Researcher: The target is pyrrolidone-carboxylate peptidase from Corynebacterium: MRILLTAFSPFNGATENTSLAVVTNLAELLPNHKTQVLELPVAFANSHKVAISTAKQFRPDIILSFGEDATRNSINVETQAYNQQQATIPDNDGFQPKGKAIIPGGIPTIATNFPIWPKAVVASLRQTPWPMELSANPGGFVCNHLAYHLYSSPFPTLFMHVPALHSGNDAATAAADGDVAGEVRGMEADTSTPPTVSDPADAVQKIAETVWMFVDKLS
The starting minibinder is: MSVKETIKELYRKLFRVYRRAHRKKKKKGDNSPDSFFPSDEDEREVIELRRELVALQQTMETEEEEKEFRKVYLEVKEENRDFWEDLAQ

Modelled complex:
């Protein structure tokens, strides 16, 4: 397959974004696929434009998009996105929409356009290096905005949230951002317990391996 | 009609709408990625077709059924190779 792997730049004063580390490691685990890694701006106005423009040129069979969310303990596979923008912090361009539709008059909720419904694949993964769960709660920040545009596009996409696995100061900053999901929608508690790991790089590798196992089930 | 044939027909209809929407944007000279659909009618048609596809996907009980669903999608995607090439222009 041709797989476009998207991640985000650091935001809100952080120097890292765990999604980029995950995607970088994941690309090395997929030598039998043609992959492209894309680092997206954390920008409501631009992230989807960069993703769609790249997808037109690369012509992926699927897009796997990754975003960091400090409130999550597991890999959250987002089954739907919402036509709303509800940001508790500004994006990297200083834009902080509250209660605004992404597309005025557009559909309020859109399901993933992925060619396999993710529930069956996730259910088949019994023993993974990192917990993986379904979610219908992508938040109201740039991640949900991107997913809404990509799920509306002809490019089959699945968005995954990953935990924030930063150094000390960056981790505290990322944790402050994590309440966005709870503020925008009714939040189901993430009851999973992540494995104990010695450092962030080991956790990132385990997350990448778990996503690799997900991709392996597709073939 | 079999479930496999129904899935294939739904994807073929879906690509006909994507082609029509792309032709309308190209006719206007609109290369903007902000919205794929130049009209609400095209968008609504895609949404209804995708609802039918999701409903069929959710009836899949085995790994083999899920792989067959994806295989049918990839077949129709390849049938529409010229659309993807034109979209890259």
């Amino acid at each position: 397959m041709r797989i476009l792997l998207t991640a985000f730049s650091p935001f809100n004063g952080a120097t890292e974004n765990t999604s980029l580390a995950v995607v970088t490691n994941l690309a090395e685990l997929l030598p039998n696929h043609k992959t492209q890694v894309l680092e997206l701006p954390v920008a409501f106005a631009n992230s989807h434009k960069v993703a769609i423009s790249t997808a037109k040129q690369f012509r992926p069979d699927i897009i796997l998009s990754f975003g960091e969310d400090a409130t999550r303990n597991s890999i959250n596979v987002e089954t739907q996105a919402y036509n709303q923008q509800q940001a508790t912090i500004p994006d990297n361009d200083g834009f902080q929409p509250k209660g605004k539709a992404i597309i005025p008059g557009g559909i309020p909720t859109i399901a993933t356009n992925f060619p396999i419904w993710p529930k069956a694949v996730v259910a088949s993964l019994r023993q993974t290096p990192w917990p993986m769960e379904l979610s219908a709660n992508p938040g109201g920040f740039v991640c949900n905005h991107l997913a809404y545009h990509l799920y509306s596009s002809p490019f089959p996409t699945l968005f995954m949230h990953v935990p924030a696995l930063h150094s000390g100061n960056d981790a505290a900053t990322a944790a402050a951002d994590g309440d966005v999901a709870g503020e925008v929608r009714g939040m189901e508690a993430d009851t999973s317990t992540p494995p104990t790991v010695s450092d962030p790089a080991d956790a990132v590798q385990k997350i990448a391996e778990t996503v690799w196992m997900f991709v392996d089930k597709l073939s | 009609m079999s479930v496999k044939e129904t899935i294939k027909e739904l994807y073929r209809k879906l690509f006909r709408v994507y082609r029509r929407a792309h032709r309308k944007k190209k006719k206007k000279g609109d290369n903007s990625p902000d919205s794929f659909f130049p009209s609400d009618e095209d968008e609504r048609e895609v949404i209804e077709l995708r609802r039918e596809l999701v409903a069929l996907q959710q009836t899949m009980e085995t790994e083999e059924e899920e792989k067959e669903f994806r295989k049918v999608y990839l077949e129709v995607k390849e049938e529409n190779r010229d659309f993807w090439e034109d979209l890259a222009q």
Where does it sit?

Modeller: Its second and third helices lie across the target's N113 to W117 loop and the stretch around P154, with charged target residues such as K56, R59 and D61 nearby. Every structure and binding outcome here is computed, not measured.

Researcher: Binder E85, in helix 3, only grazes target R59. Assess whether E85D damages binding.

Modeller: It doesn't; predicted binding is stable. The shorter aspartate forms a salt bridge with target R59, to no evident benefit, so the starting design remains the current lead.

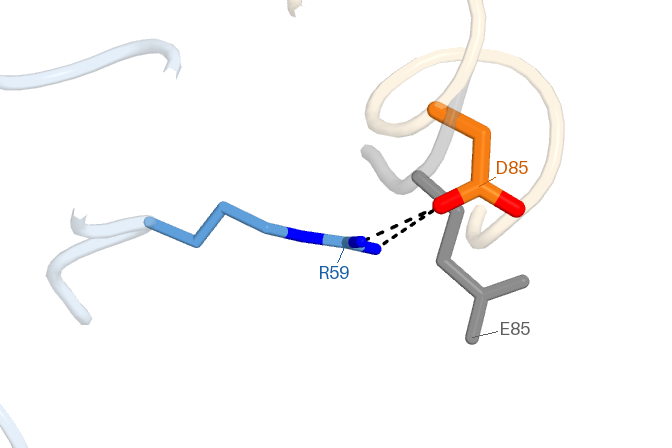
E85D beside target R59, with the old side chain gray, the new one orange and target residues blue. Each close-up shows one of several predicted models, with close polar atoms joined by dashes; the text counts only contacts that most of the models share.

Researcher: Binder K77, in helix 3, forms a salt bridge with target D61. True or false: the K77I mutant binds less tightly than the current lead.

Modeller: True, it is predicted to bind less tightly. Isoleucine finds no lasting contact, probably lacking both the reach and the charge to engage that aspartate.

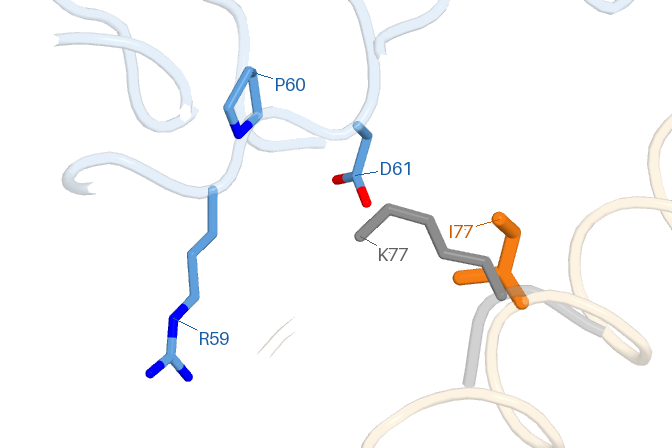
K77I with target R59, P60 and D61.

Researcher: Binder R70, in helix 3, rests against target M1 and I116 and hydrogen-bonds to the L218 backbone. Does R70Q improve complementarity?

Modeller: No, predicted binding is essentially unchanged. Glutamine keeps the hydrogen bond and lies against target P115, I116 and L218, suggesting the positive charge is dispensable.

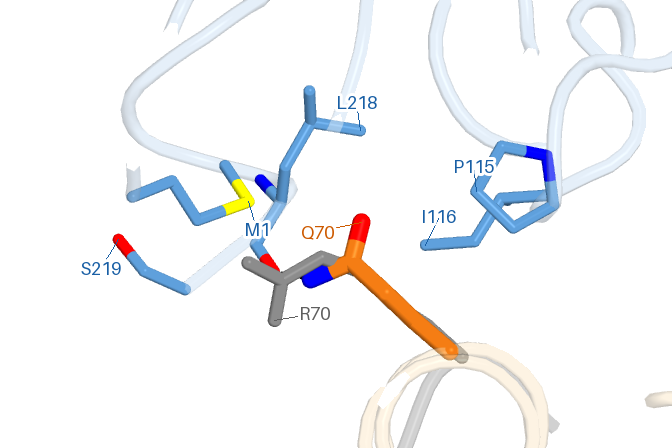
R70Q with target M1, P115, I116 and L218.

Researcher: Binder L87, near the end of helix 3, touches target K56 and F155. Assess whether L87R damages binding.

Modeller: It does; predicted binding suffers. Arginine loses target F155 and brings its positive charge close to K56, so repulsion and lost hydrophobic contact may both contribute.

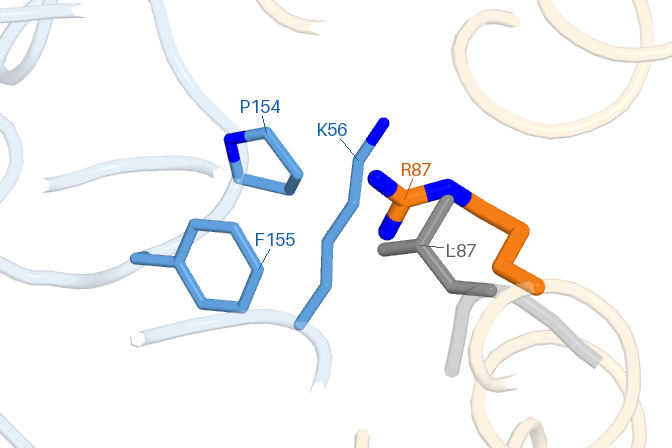
L87R with target K56, P154 and F155.

Researcher: Binder Q57, in helix 2, hydrogen-bonds to the backbone of target F114 and P115 and leans on W117. True or false: Q57R binds less tightly than the current lead.

Modeller: True, far less tightly in the prediction. Arginine touches target I116 and W117, but the hydrogen bonds go, as does binder D34's salt bridge with target K49. A long, charged group probably fits poorly against this largely nonpolar loop.

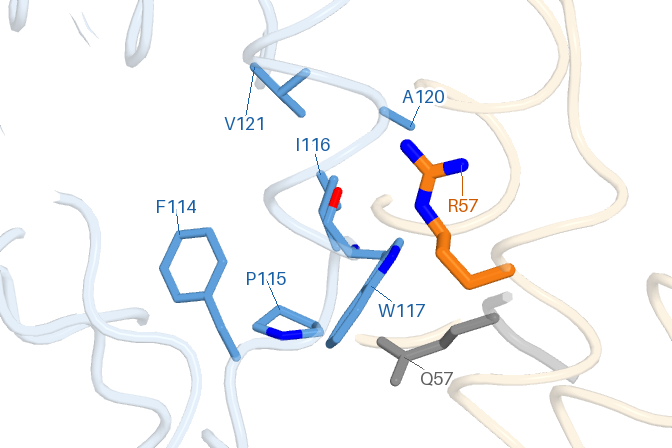
Q57R with target F114 through W117, A120 and V121.

Researcher: Does Q57Y, replacing that same glutamine, improve complementarity?

Modeller: No, predicted binding worsens sharply. No reliable binding arrangement emerges, so I can only infer that the rigid ring is too bulky.

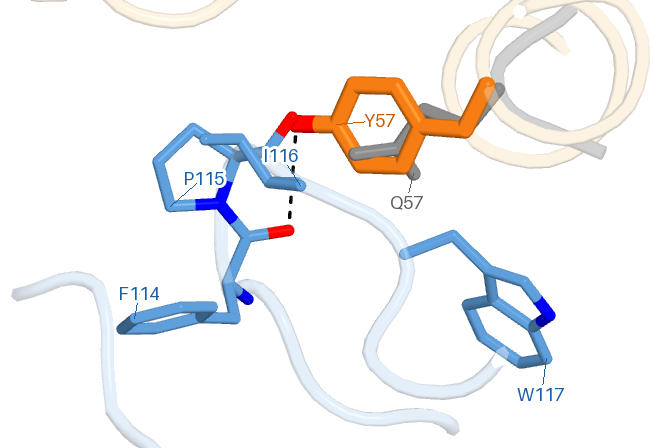
Q57Y with target F114 through W117.

Researcher: Assess whether Q57M damages binding.

Modeller: It doesn't; modelled binding holds steady. Methionine gives up the hydrogen bonds but nestles against target P115, I116 and W117. A neutral, flexible side chain of about glutamine's size seems to be what counts. The current lead keeps Q57.

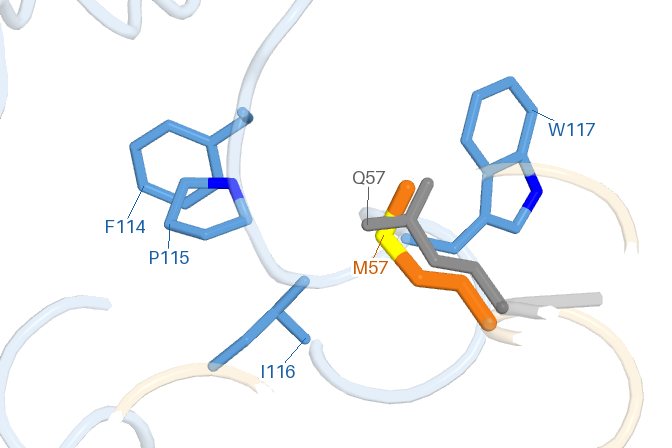
Q57M with target F114 through W117.

Researcher: Binder F36, in a loop, sits against target P154. True or false: F36Y binds less tightly than the current lead.

Modeller: True, predicted binding is weaker. Tyrosine retains target P154 and adds S153, while binder F37 gains contacts and binder P33 leaves target I52. The hydroxyl may shift the loop, but the contacts don't clearly explain the loss.

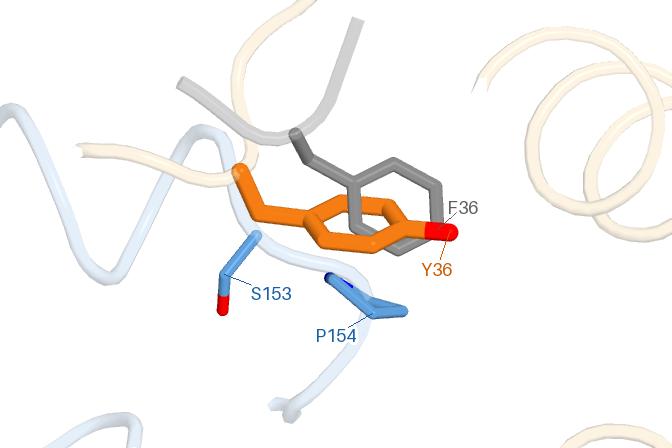
F36Y with target S153 and P154.

Researcher: Binder R81, in helix 3, just brushes target R59. Does R81Y improve complementarity?

Modeller: No, computed binding is about the same. Tyrosine is equally marginal against target R59, so this position likely contributes little.

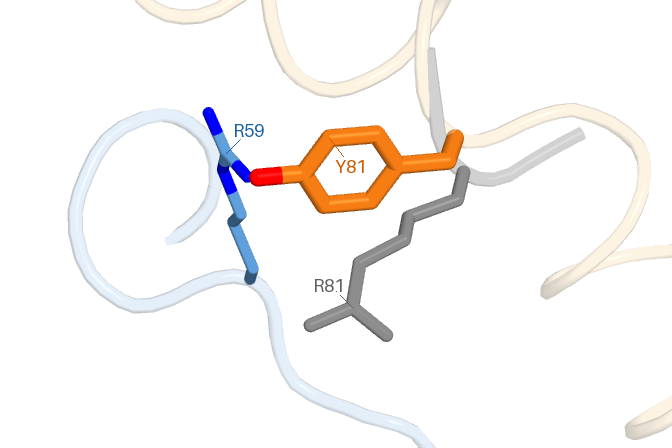
R81Y with target R59.

Researcher: Binder I47, in helix 2, contacts target I107. Assess whether I47F damages binding.

Modeller: It doesn't; predicted binding improves, and this mutant becomes the current lead. Phenylalanine keeps the same partner, perhaps covering it more fully with its broad ring. Binder Y18 also gains a hydrogen bond to the backbone of target S152.

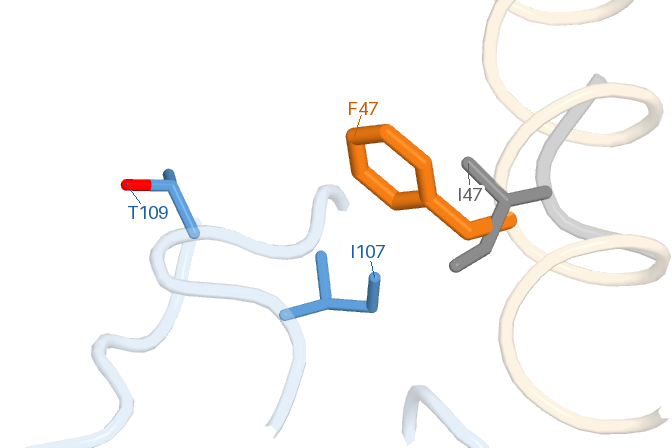
I47F with target I107 and T109.

Researcher: In the current lead, binder R70 touches target P115 and I116 and hydrogen-bonds to the L218 backbone. True or false: adding R70M makes binding less tight.

Modeller: False; it is predicted to bind more tightly, so the current lead now carries I47F and R70M. Methionine trades the hydrogen bond for nonpolar contact with target L218, keeping P115 and I116. Glutamine reached the same residues earlier without a gain, which suggests this patch prefers a hydrophobic partner. Binder Y73 also engages target D61, though binder Y18's new hydrogen bond disappears.

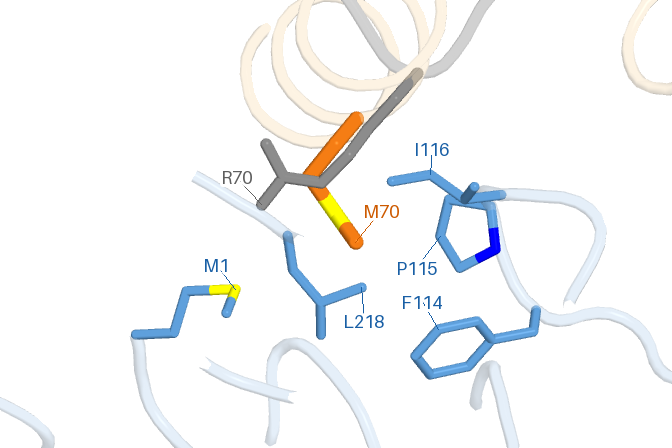
R70M with target M1, F114, P115, I116 and L218.

Researcher: Binder Y73, in helix 3, lies against target D61, P115 and P156 and hydrogen-bonds to the D61 backbone. Does Y73E improve complementarity?

Modeller: No, predicted binding is far worse, with no dependable placement on the target. Glutamate presumably forfeits the ring's fit against the prolines and may repel target D61.

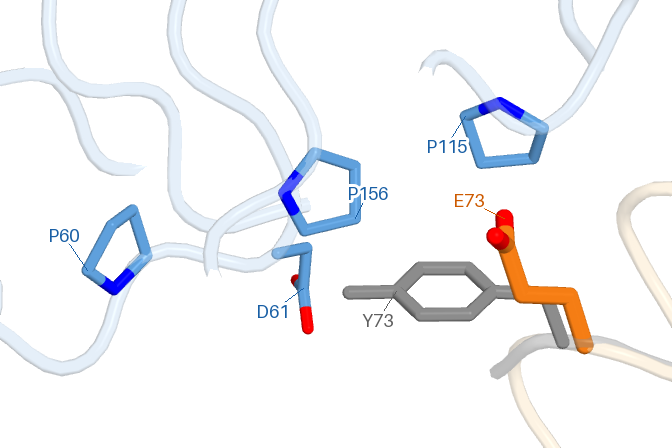
Y73E laid onto the current lead's pose, with target P60, D61, P115 and P156.

Researcher: Assess whether Y73K, with the opposite charge, damages binding.

Modeller: It does; predicted binding suffers heavily, and the pose is again uncertain. Since both charges fare badly, losing tyrosine's ring and hydroxyl is a likelier cause than repulsion alone.

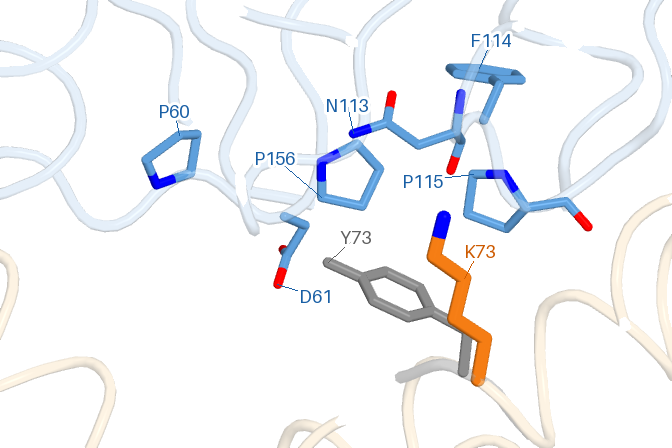
Y73K laid onto the current lead's pose, with target P60, D61, P115 and P156.

Researcher: Binder D34, in a loop, forms a salt bridge with target K49. True or false: D34V binds less tightly than the current lead.

Modeller: False; predicted binding is roughly equal. Valine loses the bridge and only skims target H48, so that charge pair apparently adds little.

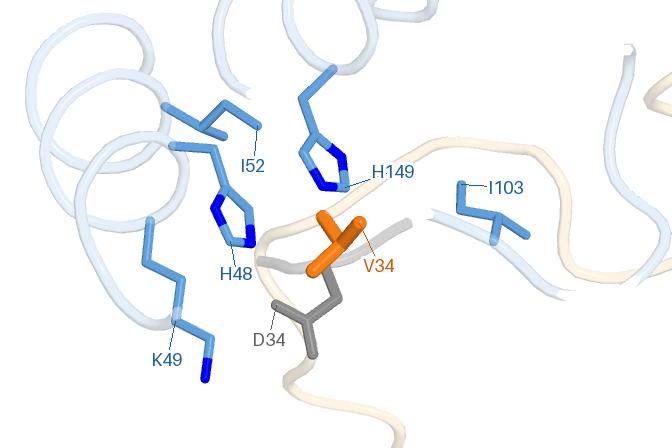
D34V with target H48, K49 and I52.

Researcher: Binder E63, in helix 3, pairs with target K217 in a salt bridge. Does E63D improve complementarity?

Modeller: No, modelled binding is unchanged. The shorter aspartate drops the bridge and makes only glancing contact with target S124. This pairing also looks expendable.

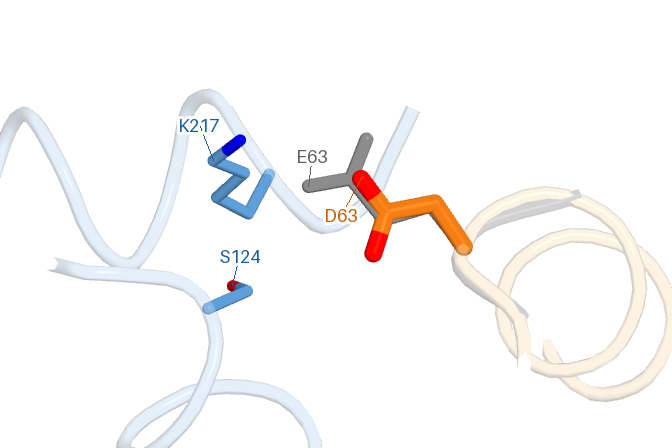
E63D with target S124 and K217.

Researcher: Back at binder D34, the partner of target K49, assess whether D34Q damages binding.

Modeller: It doesn't; predicted binding is stable. Glutamine stays against target K49 without a salt bridge, again implying that the charge is optional.

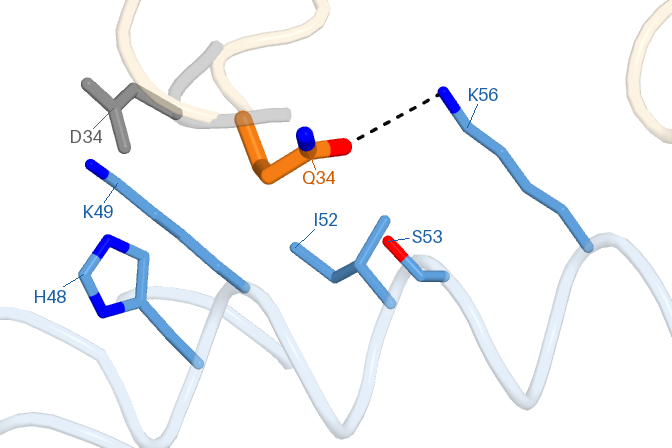
D34Q with target H48, K49, I52 and K56.

Researcher: Binder E66, in helix 3, touches target I116 and A120. True or false: E66K binds less tightly than the current lead.

Modeller: False; computed binding is about equal. Lysine keeps both contacts and hydrogen-bonds to the backbone of target A120, while binder E63 loses its salt bridge. The side chain's hydrocarbon stem probably matters more than its charge.

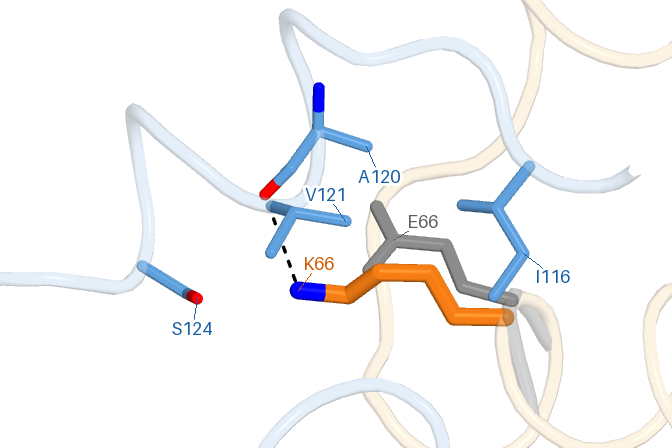
E66K with target I116, A120, V121 and S124.

Researcher: Which design comes out best?

Modeller: The one carrying just I47F and R70M, predicted to bind far better than the start, with a confidently modelled interface: MSVKETIKELYRKLFRVYRRAHRKKKKKGDNSPDSFFPSDEDEREVFELRRELVALQQTMETEEEEKEFMKVYLEVKEENRDFWEDLAQ

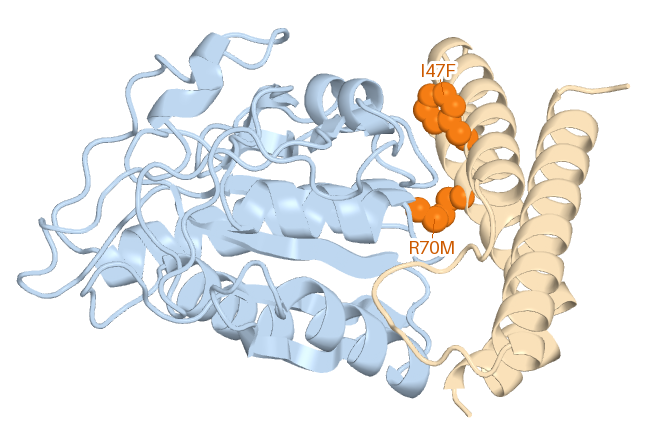
The final complex, with the target pale blue, the binder pale orange and the changed side chains as orange spheres.

Researcher: So what does this target want from a binder?

Modeller: The predictions favor well-fitted, uncharged side chains on its nonpolar patches. That means phenylalanine at binder 47 against target I107, and methionine at binder 70 against target P115, I116 and L218. Binder 73 wants tyrosine against the target's prolines and D61 backbone, while binder 57 takes glutamine or methionine along the target's F114 to W117 stretch.

They also favor keeping binder F36 on target P154, binder L87 beside target K56, and binder K77 paired with target D61. Salt bridges from binder 34, 63 and 85 appear to matter little, and binder 66 and 81 tolerate the changes tried. The things to avoid are a charge at binder 73, arginine or tyrosine at 57, arginine at 87, tyrosine at 36 and a short nonpolar side chain at 77.